Student: The target is a 14-3-3 domain-containing protein from Bilateria.

Target sequence: MDKAELIQKAKLAEQAERYDDMAASMKEVTEQGGELSNEERNLLSVAYKNVVGARRSAWRVISSIGQKTEGSDKKLAMVNEYREKVEGELRDICNDVLVELHM

Starting nanobody, numbered sequentially: EVQLVESGGGLVQPGGSLRLSCAASGYTDLIGITGWYRQAPGKGREFVAAIAAYGRTNYADSVKGRFTISRDNSKNTVYLQMNSLRAEDTAVYYCAAITILNLDEKYWGQGTQVTVSS

Folding the sequences together gives this model.
Amino acid sequence: MDKAELIQKAKLAEQAERYDDMAASMKEVTEQGGELSNEERNLLSVAYKNVVGARRSAWRVISSIGQKTEGSDKKLAMVNEYREKVEGELRDICNDVLVELHM
Amino acid sequence: EVQLVESGGGLVQPGGSLRLSCAASGYTDLIGITGWYRQAPGKGREFVAAIAAYGRTNYADSVKGRFTISRDNSKNTVYLQMNSLRAEDTAVYYCAAITILNLDEKYWGQGTQVTVSS
């Protein structure tokens, strides 16, 4: 898919508040190589801030439930597994944004 | 919270090598990216290298092929192997970390001086 189409998909995803789709489109833009324009950097930033924000919010809720979990080893194990799943998604995002560390 | 302590800086001749260490403590399981920045006198802080939790690395163009970032998870330590050092590599080197929960906030170490001089 050419870069112009990916940018348009990212903008549509932003308008629809589908930030995972927005981030996926902008990731493909970065993978085509070359320096990002100011518009592309902004779209990438918006996408990843929202994707991280949603996972951070979920992580906080799951962690709170775990601290309040009474007496049930099975429930605590499920809480921990779900928290770890969200942490894994956040680590994947860290890999995706690594190239922007200095940008 | 995450705390970072750098070590391994010093005085070295051009062409020489140094290995910097960044030891992390606190909530180290939440670290998503660890990296190195440097600041020469009178200049801004610039990116050198970074390593993500799953091992992806990134390097500034000025250090590619000479510097290698690596990680020892058993010691919560990230290394910067610096080879073929040049006078322009002279700077204070800072370790920085970003947690998986907040990519907008960096935790910084105190810095370690690297001086490349005859």

All structures and outcomes here are a model's predictions, not laboratory measurements.

What does the first step, p.Arg56Lys + p.Lys106Trp, do?

Tutor: Predicted binding is improved, and this design becomes the incumbent. In CDR2, Lys56 keeps the arginine's contact with target Asn95 and adds Leu98. In CDR3, Trp106 grazes target Leu101, where lysine had no stable partner. Binder Leu30 also settles against target Trp59, though binder Tyr54 loses Asp92. Extra nonpolar contact may help, but neither mutation can be credited alone.

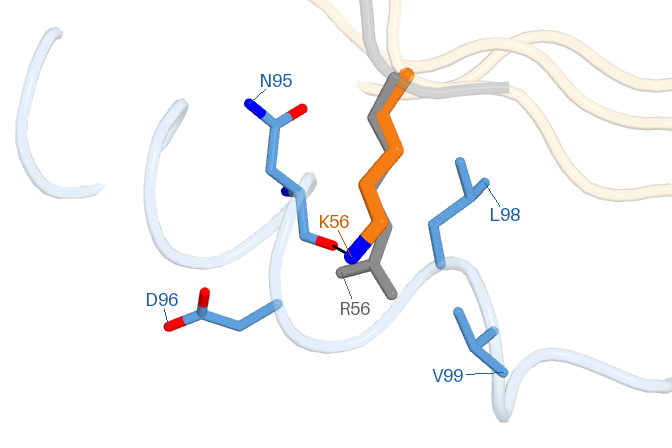
Binder p.Arg56Lys near target Asn95, Leu98 and Val99, with the old side chain gray, the new one orange and target residues blue. The close-ups each come from a single predicted structure, whose polar contacts are dashed; a bond that most other predictions lack is treated as absent in the text.

Student: What about p.Leu30Glu in CDR1?

Tutor: It is far less likely to bind, by the model. Leucine lay against target Trp59; with glutamate, no reliable pose emerges. A negative charge probably suits neither that aromatic surface nor nearby target Glu87.

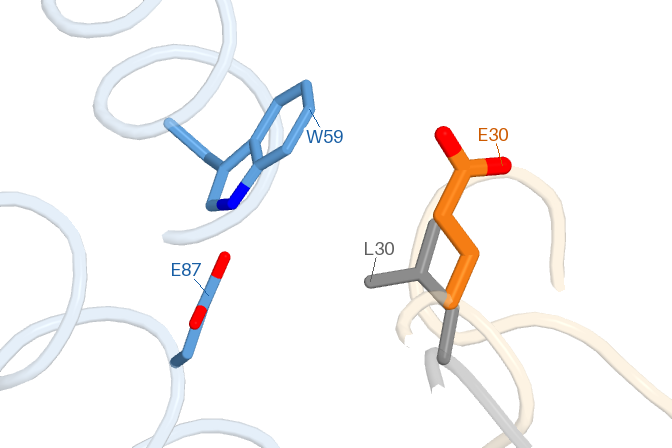
Binder p.Leu30Glu beside target Trp59 and Glu87.

Student: And p.Asn102Gly in CDR3?

Tutor: Predicted binding is sharply reduced. Both residues only brush target Val52 and Arg56, and small changes elsewhere explain little. Glycine might make the loop too flexible.

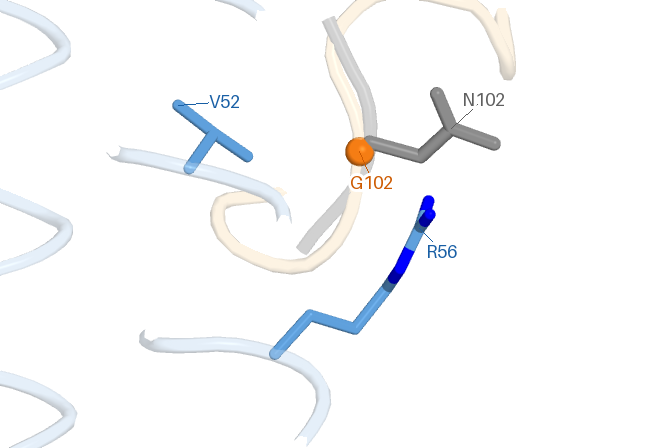
Binder p.Asn102Gly near target Val52 and Arg56.

Student: How does p.Leu30Glu + p.Thr57Asn fare?

Tutor: The pair is computed to be highly unfavorable. Leu30 touched target Trp59 and CDR2's Thr57 skimmed Leu98, but now the model cannot place the binder confidently. Glu30 did that alone, so we learn only that Asn57 offers no rescue.

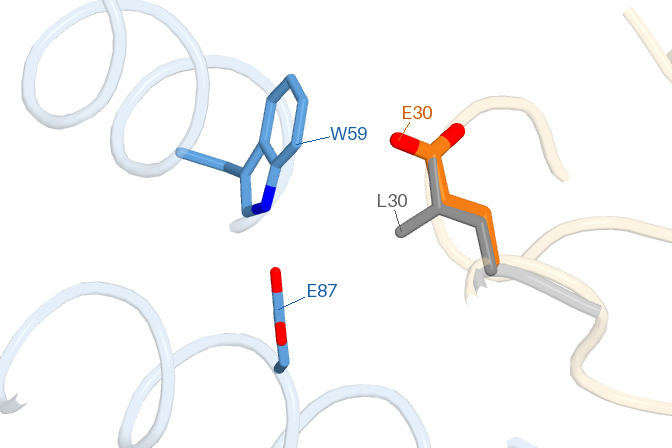
Binder p.Leu30Glu, overlaid on the earlier pose, with target Trp59 and Glu87.

Student: What happens with p.Tyr54Arg in CDR2?

Tutor: The design is more likely to bind, by the model, and takes over as incumbent. Like tyrosine, arginine rests against target Arg91 and Asn95. It adds a salt bridge to Asp92 and a hydrogen bond to the Gly88 backbone, so its long chain and charged tip both seem useful.

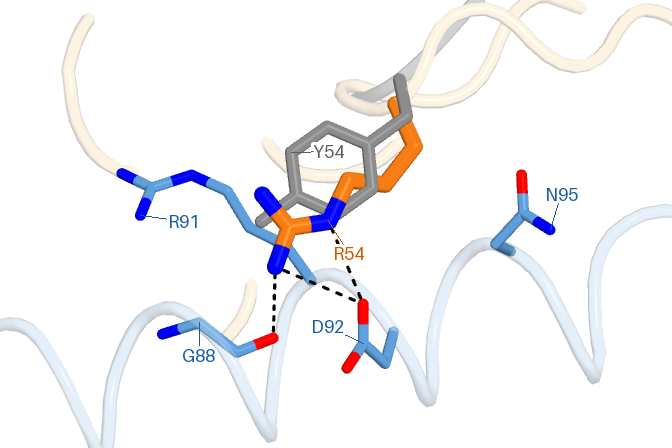
Binder p.Tyr54Arg among target Gly88, Arg91, Asp92 and Asn95.

Student: Then p.Leu30His + p.Arg54Tyr?

Tutor: Predicted binding is greatly reduced. His30 retains target Trp59 and hydrogen-bonds to Glu87, but Tyr54 keeps only Arg91 of the arginine's partners. Undoing the previous gain probably contributes; histidine's own effect cannot be separated.

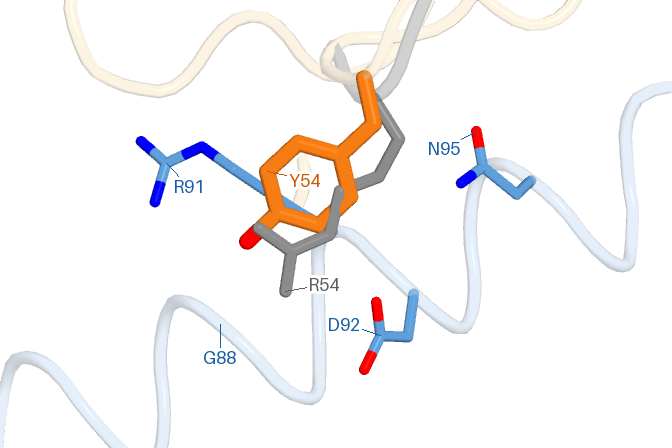
Binder p.Arg54Tyr with target Gly88, Arg91, Asp92 and Asn95.

Student: What does p.Ile33Leu do in CDR1?

Tutor: It is computed to be strongly unfavorable. Isoleucine sat on target Cys94 and Leu98, whereas leucine meets Leu98 and Val99. The binder shifts, and its Leu30 leaves target Trp59. The position of the side chain's branch appears to matter for seating the whole interface.

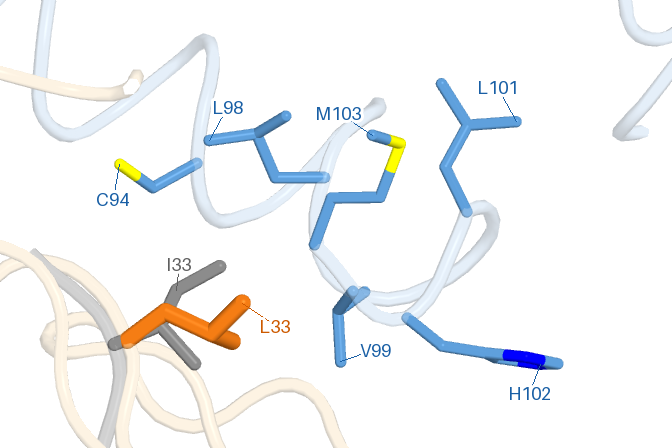
Binder p.Ile33Leu near target Cys94, Leu98 and Val99.

Student: And p.Leu30Ile?

Tutor: Predicted binding is reduced. Leucine reached target Trp59, while isoleucine has no lasting contact. It is similarly hydrophobic but branches closer to the backbone, which may keep it from the ring.

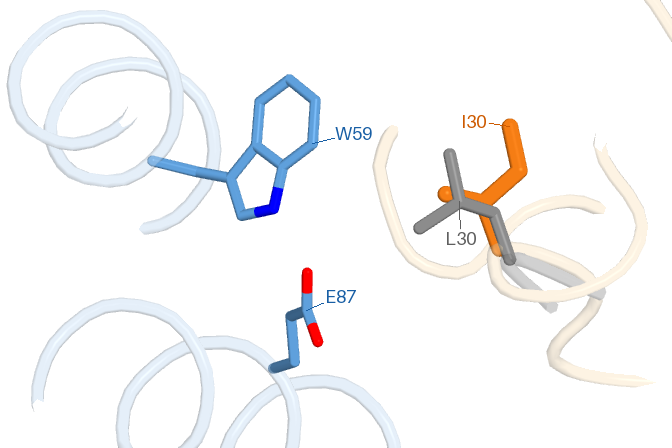
Binder p.Leu30Ile beside target Trp59 and Glu87.

Student: How about p.Leu103Pro in CDR3?

Tutor: This one is less likely to bind, by the model. Proline keeps leucine's contact with target Val52 and adds Tyr48 and Leu98. However, binder Leu30 loses Trp59, and binder Ala52 and Lys56 lose Leu98. A stiffer loop may gain locally at the other loops' expense.

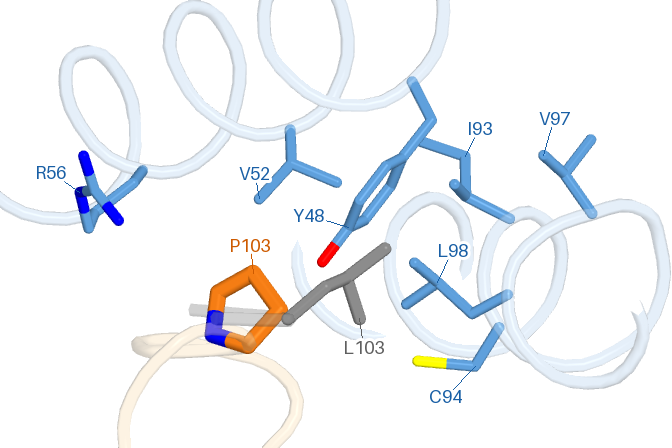
Binder p.Leu103Pro near target Tyr48, Val52 and Leu98.

Student: What comes of p.Ile33Leu + p.Trp106Gln?

Tutor: A large reduction in predicted binding. Leu33 again gives up target Cys94, touching Leu98, Val99 and Met103, while Gln106 trades a faint contact with target Leu101 for Met103. The shifted pose and lost Trp59 contact resemble Leu33 alone, so glutamine's role is unclear.

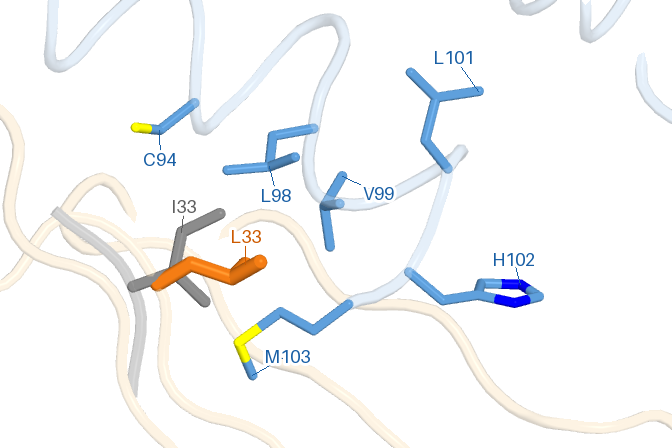
Binder p.Ile33Leu with target Cys94, Leu98, Val99 and Met103.

Student: And p.Ala53Leu + p.Asn102Pro?

Tutor: Together they are computed to be very unfavorable, and the binder docks differently. CDR2's Ala53 nestled against target Arg91, but leucine merely skims Asn95. Pro102 still brushes target Arg56 and loses Val52. Added bulk or altered loop shape could be responsible.

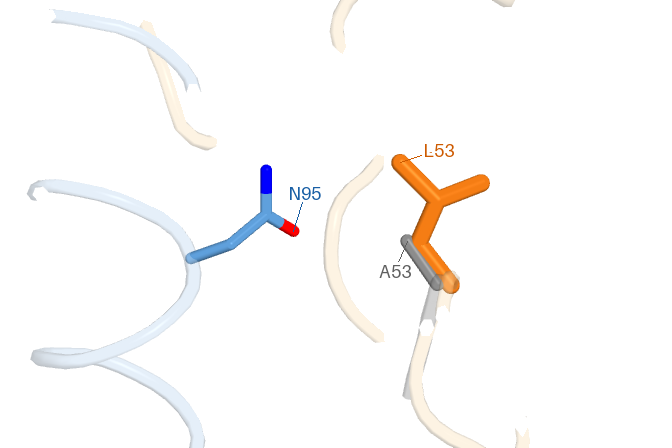
Binder p.Ala53Leu near target Asn95, with the old binder overlaid on the new pose.

Student: What does p.Arg54Gly give?

Tutor: Predicted binding is steeply reduced. Without a side chain, the position loses target Gly88, Arg91 and Asp92 and hardly reaches Asn95, presumably forfeiting both packing and polar bonds.

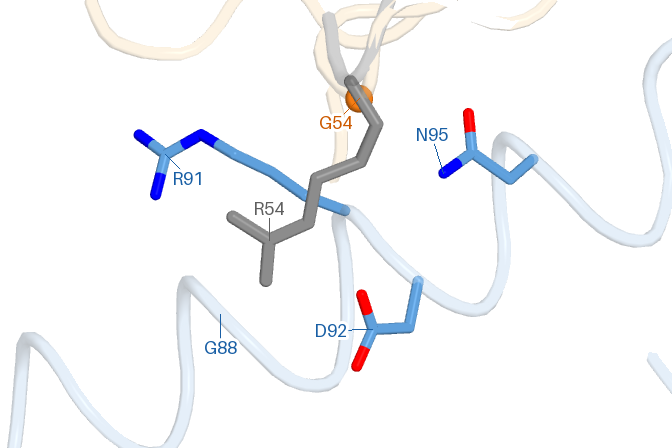
Binder p.Arg54Gly with target Gly88, Arg91, Asp92 and Asn95.

Student: How does p.Ile100Leu in CDR3 turn out?

Tutor: By the model, it is much less likely to bind. Isoleucine fits among target Glu87, Leu90, Arg91 and Cys94; leucine keeps only Leu90 and Arg91. The two are the same size, so shape is the likely cause.

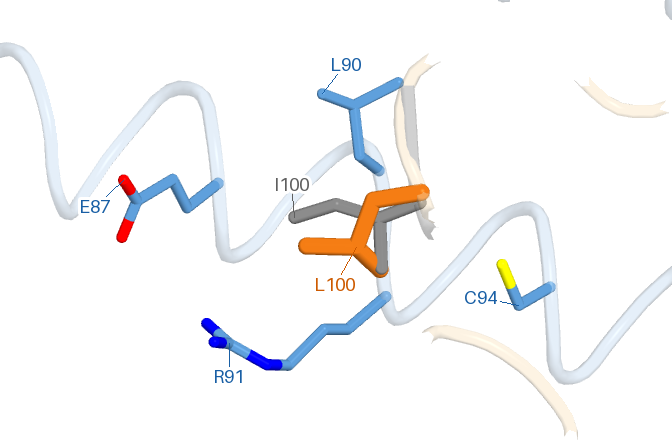
Binder p.Ile100Leu among target Glu87, Leu90, Arg91 and Cys94.

Student: And p.Leu30Ile + p.Ile51Ser?

Tutor: The combination is computed to be markedly unfavorable. Ile30 again misses target Trp59, while CDR2's position 51 grazes Leu98 before and after. The drop exceeds that for Ile30 alone, which the contacts don't explain; serine may support the loop less well.

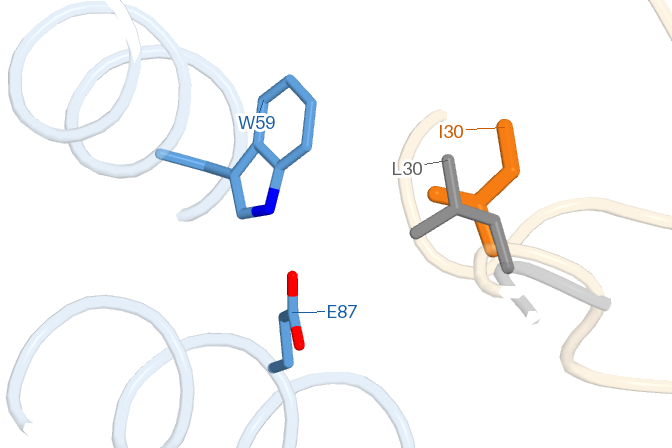
Binder p.Leu30Ile near target Trp59 and Glu87.

Student: What about p.Ala52Ser + p.Arg54Leu?

Tutor: Predicted binding is essentially unchanged, so the incumbent stays. Leu54 still lies against target Arg91 and Asn95 but loses the bonds to Gly88 and Asp92. Ser52 exchanges alanine's Leu98 contact for a hydrogen bond to Asn95, and binder Lys56 bonds to that residue's backbone. These gains may offset the losses, so the salt bridge looks replaceable.

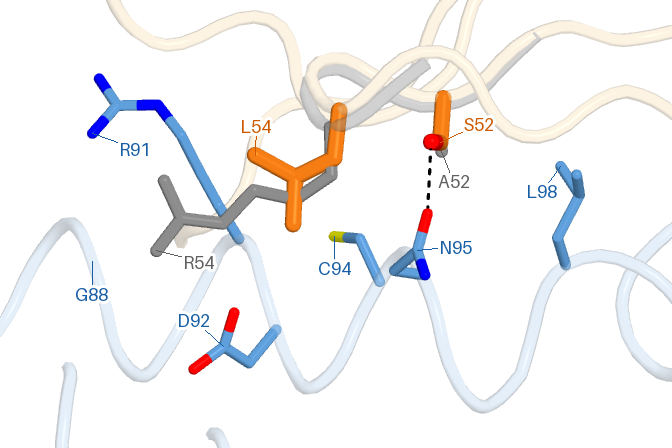
Binder p.Ala52Ser + p.Arg54Leu near target Gly88, Arg91, Asp92, Asn95 and Leu98.

Student: And p.Asp29Thr in CDR1?

Tutor: It is computed to be about neutral and is not kept. Both residues hydrogen-bond to target Arg91 through their own backbone, which probably explains why the side chain matters little.

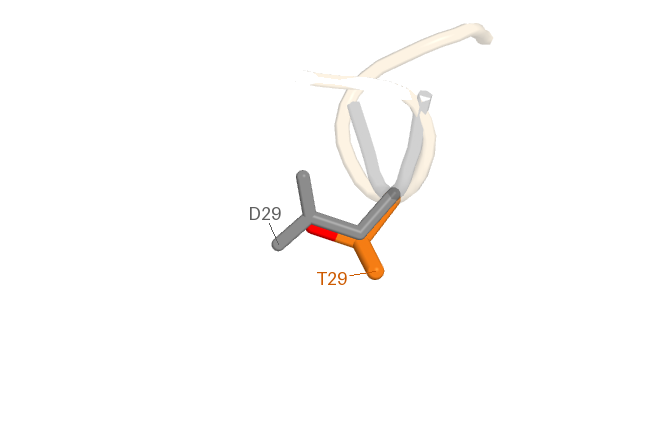
Binder p.Asp29Thr, with no target residue close enough to be drawn.

Student: What does p.Arg54Lys + p.Leu101Pro do?

Tutor: It leaves the design less likely to bind, by the model. Lys54 preserves the salt bridge to target Asp92 and the Arg91 contact, but loses Gly88 and Asn95. In CDR3, Pro101 keeps target Trp59 but loses leucine's packing and backbone hydrogen bond with target Arg56. Binder Leu30 also leaves Trp59. Either mutation could be at fault.

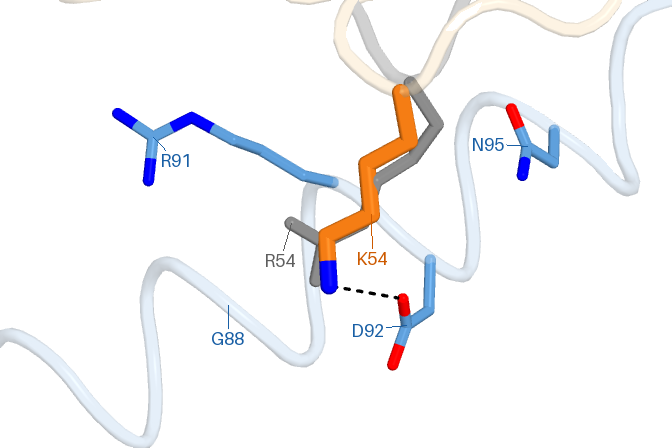
Binder p.Arg54Lys with target Gly88, Arg91, Asp92 and Asn95.

Student: And p.Arg54His?

Tutor: Predicted binding is heavily reduced. Of arginine's partners, histidine keeps only target Asn95. Shorter and mostly uncharged, it seems unable to lie along Arg91 or pair with Asp92.

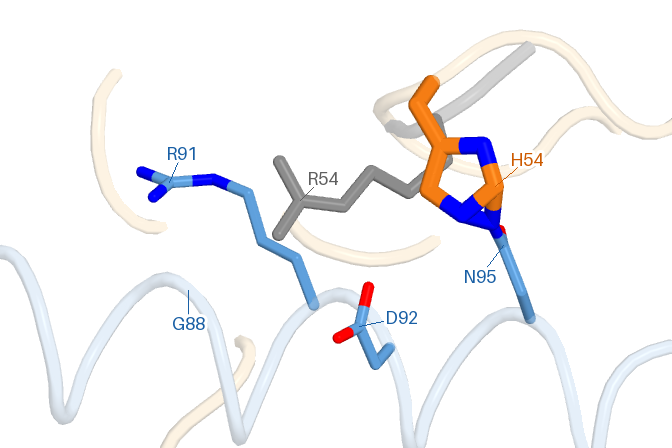
Binder p.Arg54His beside target Gly88, Arg91, Asp92 and Asn95.

Student: Which design is best overall?

Tutor: The incumbent carrying p.Tyr54Arg + p.Arg56Lys + p.Lys106Trp. By the model, it is far more likely to bind than the start, and its interface is confidently predicted.

Final sequence: EVQLVESGGGLVQPGGSLRLSCAASGYTDLIGITGWYRQAPGKGREFVAAIAARGKTNYADSVKGRFTISRDNSKNTVYLQMNSLRAEDTAVYYCAAITILNLDEWYWGQGTQVTVSS

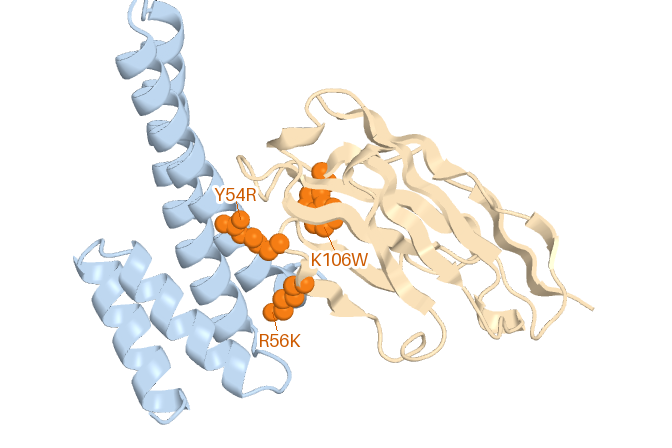
The final complex, with the target pale blue, the binder pale orange and side chains that differ from the start as orange spheres.

Student: What does this target want from a binder?

Tutor: The predictions favor precisely shaped hydrophobic side chains on its helices: binder Leu30 against target Trp59, Ile33 against Cys94 and Leu98, and Ile100 around Leu90 and Cys94. The best design also sets binder Leu101 on target Arg56 and Trp59, and Leu103 on Val52.

At binder position 54 they favor arginine, which packs along target Arg91 and Asn95 while bonding to Gly88 and Asp92, though leucine paired with Ser52 does about as well. Lys56 and Trp106 are favored as a pair, and position 29 accepts aspartate or threonine.

They disfavor glutamate at binder position 30, leucine–isoleucine swaps at 30, 33 and 100, glycine or histidine at 54, glycine at 102 and proline at 103. New contacts seldom pay in these predictions when established ones are displaced.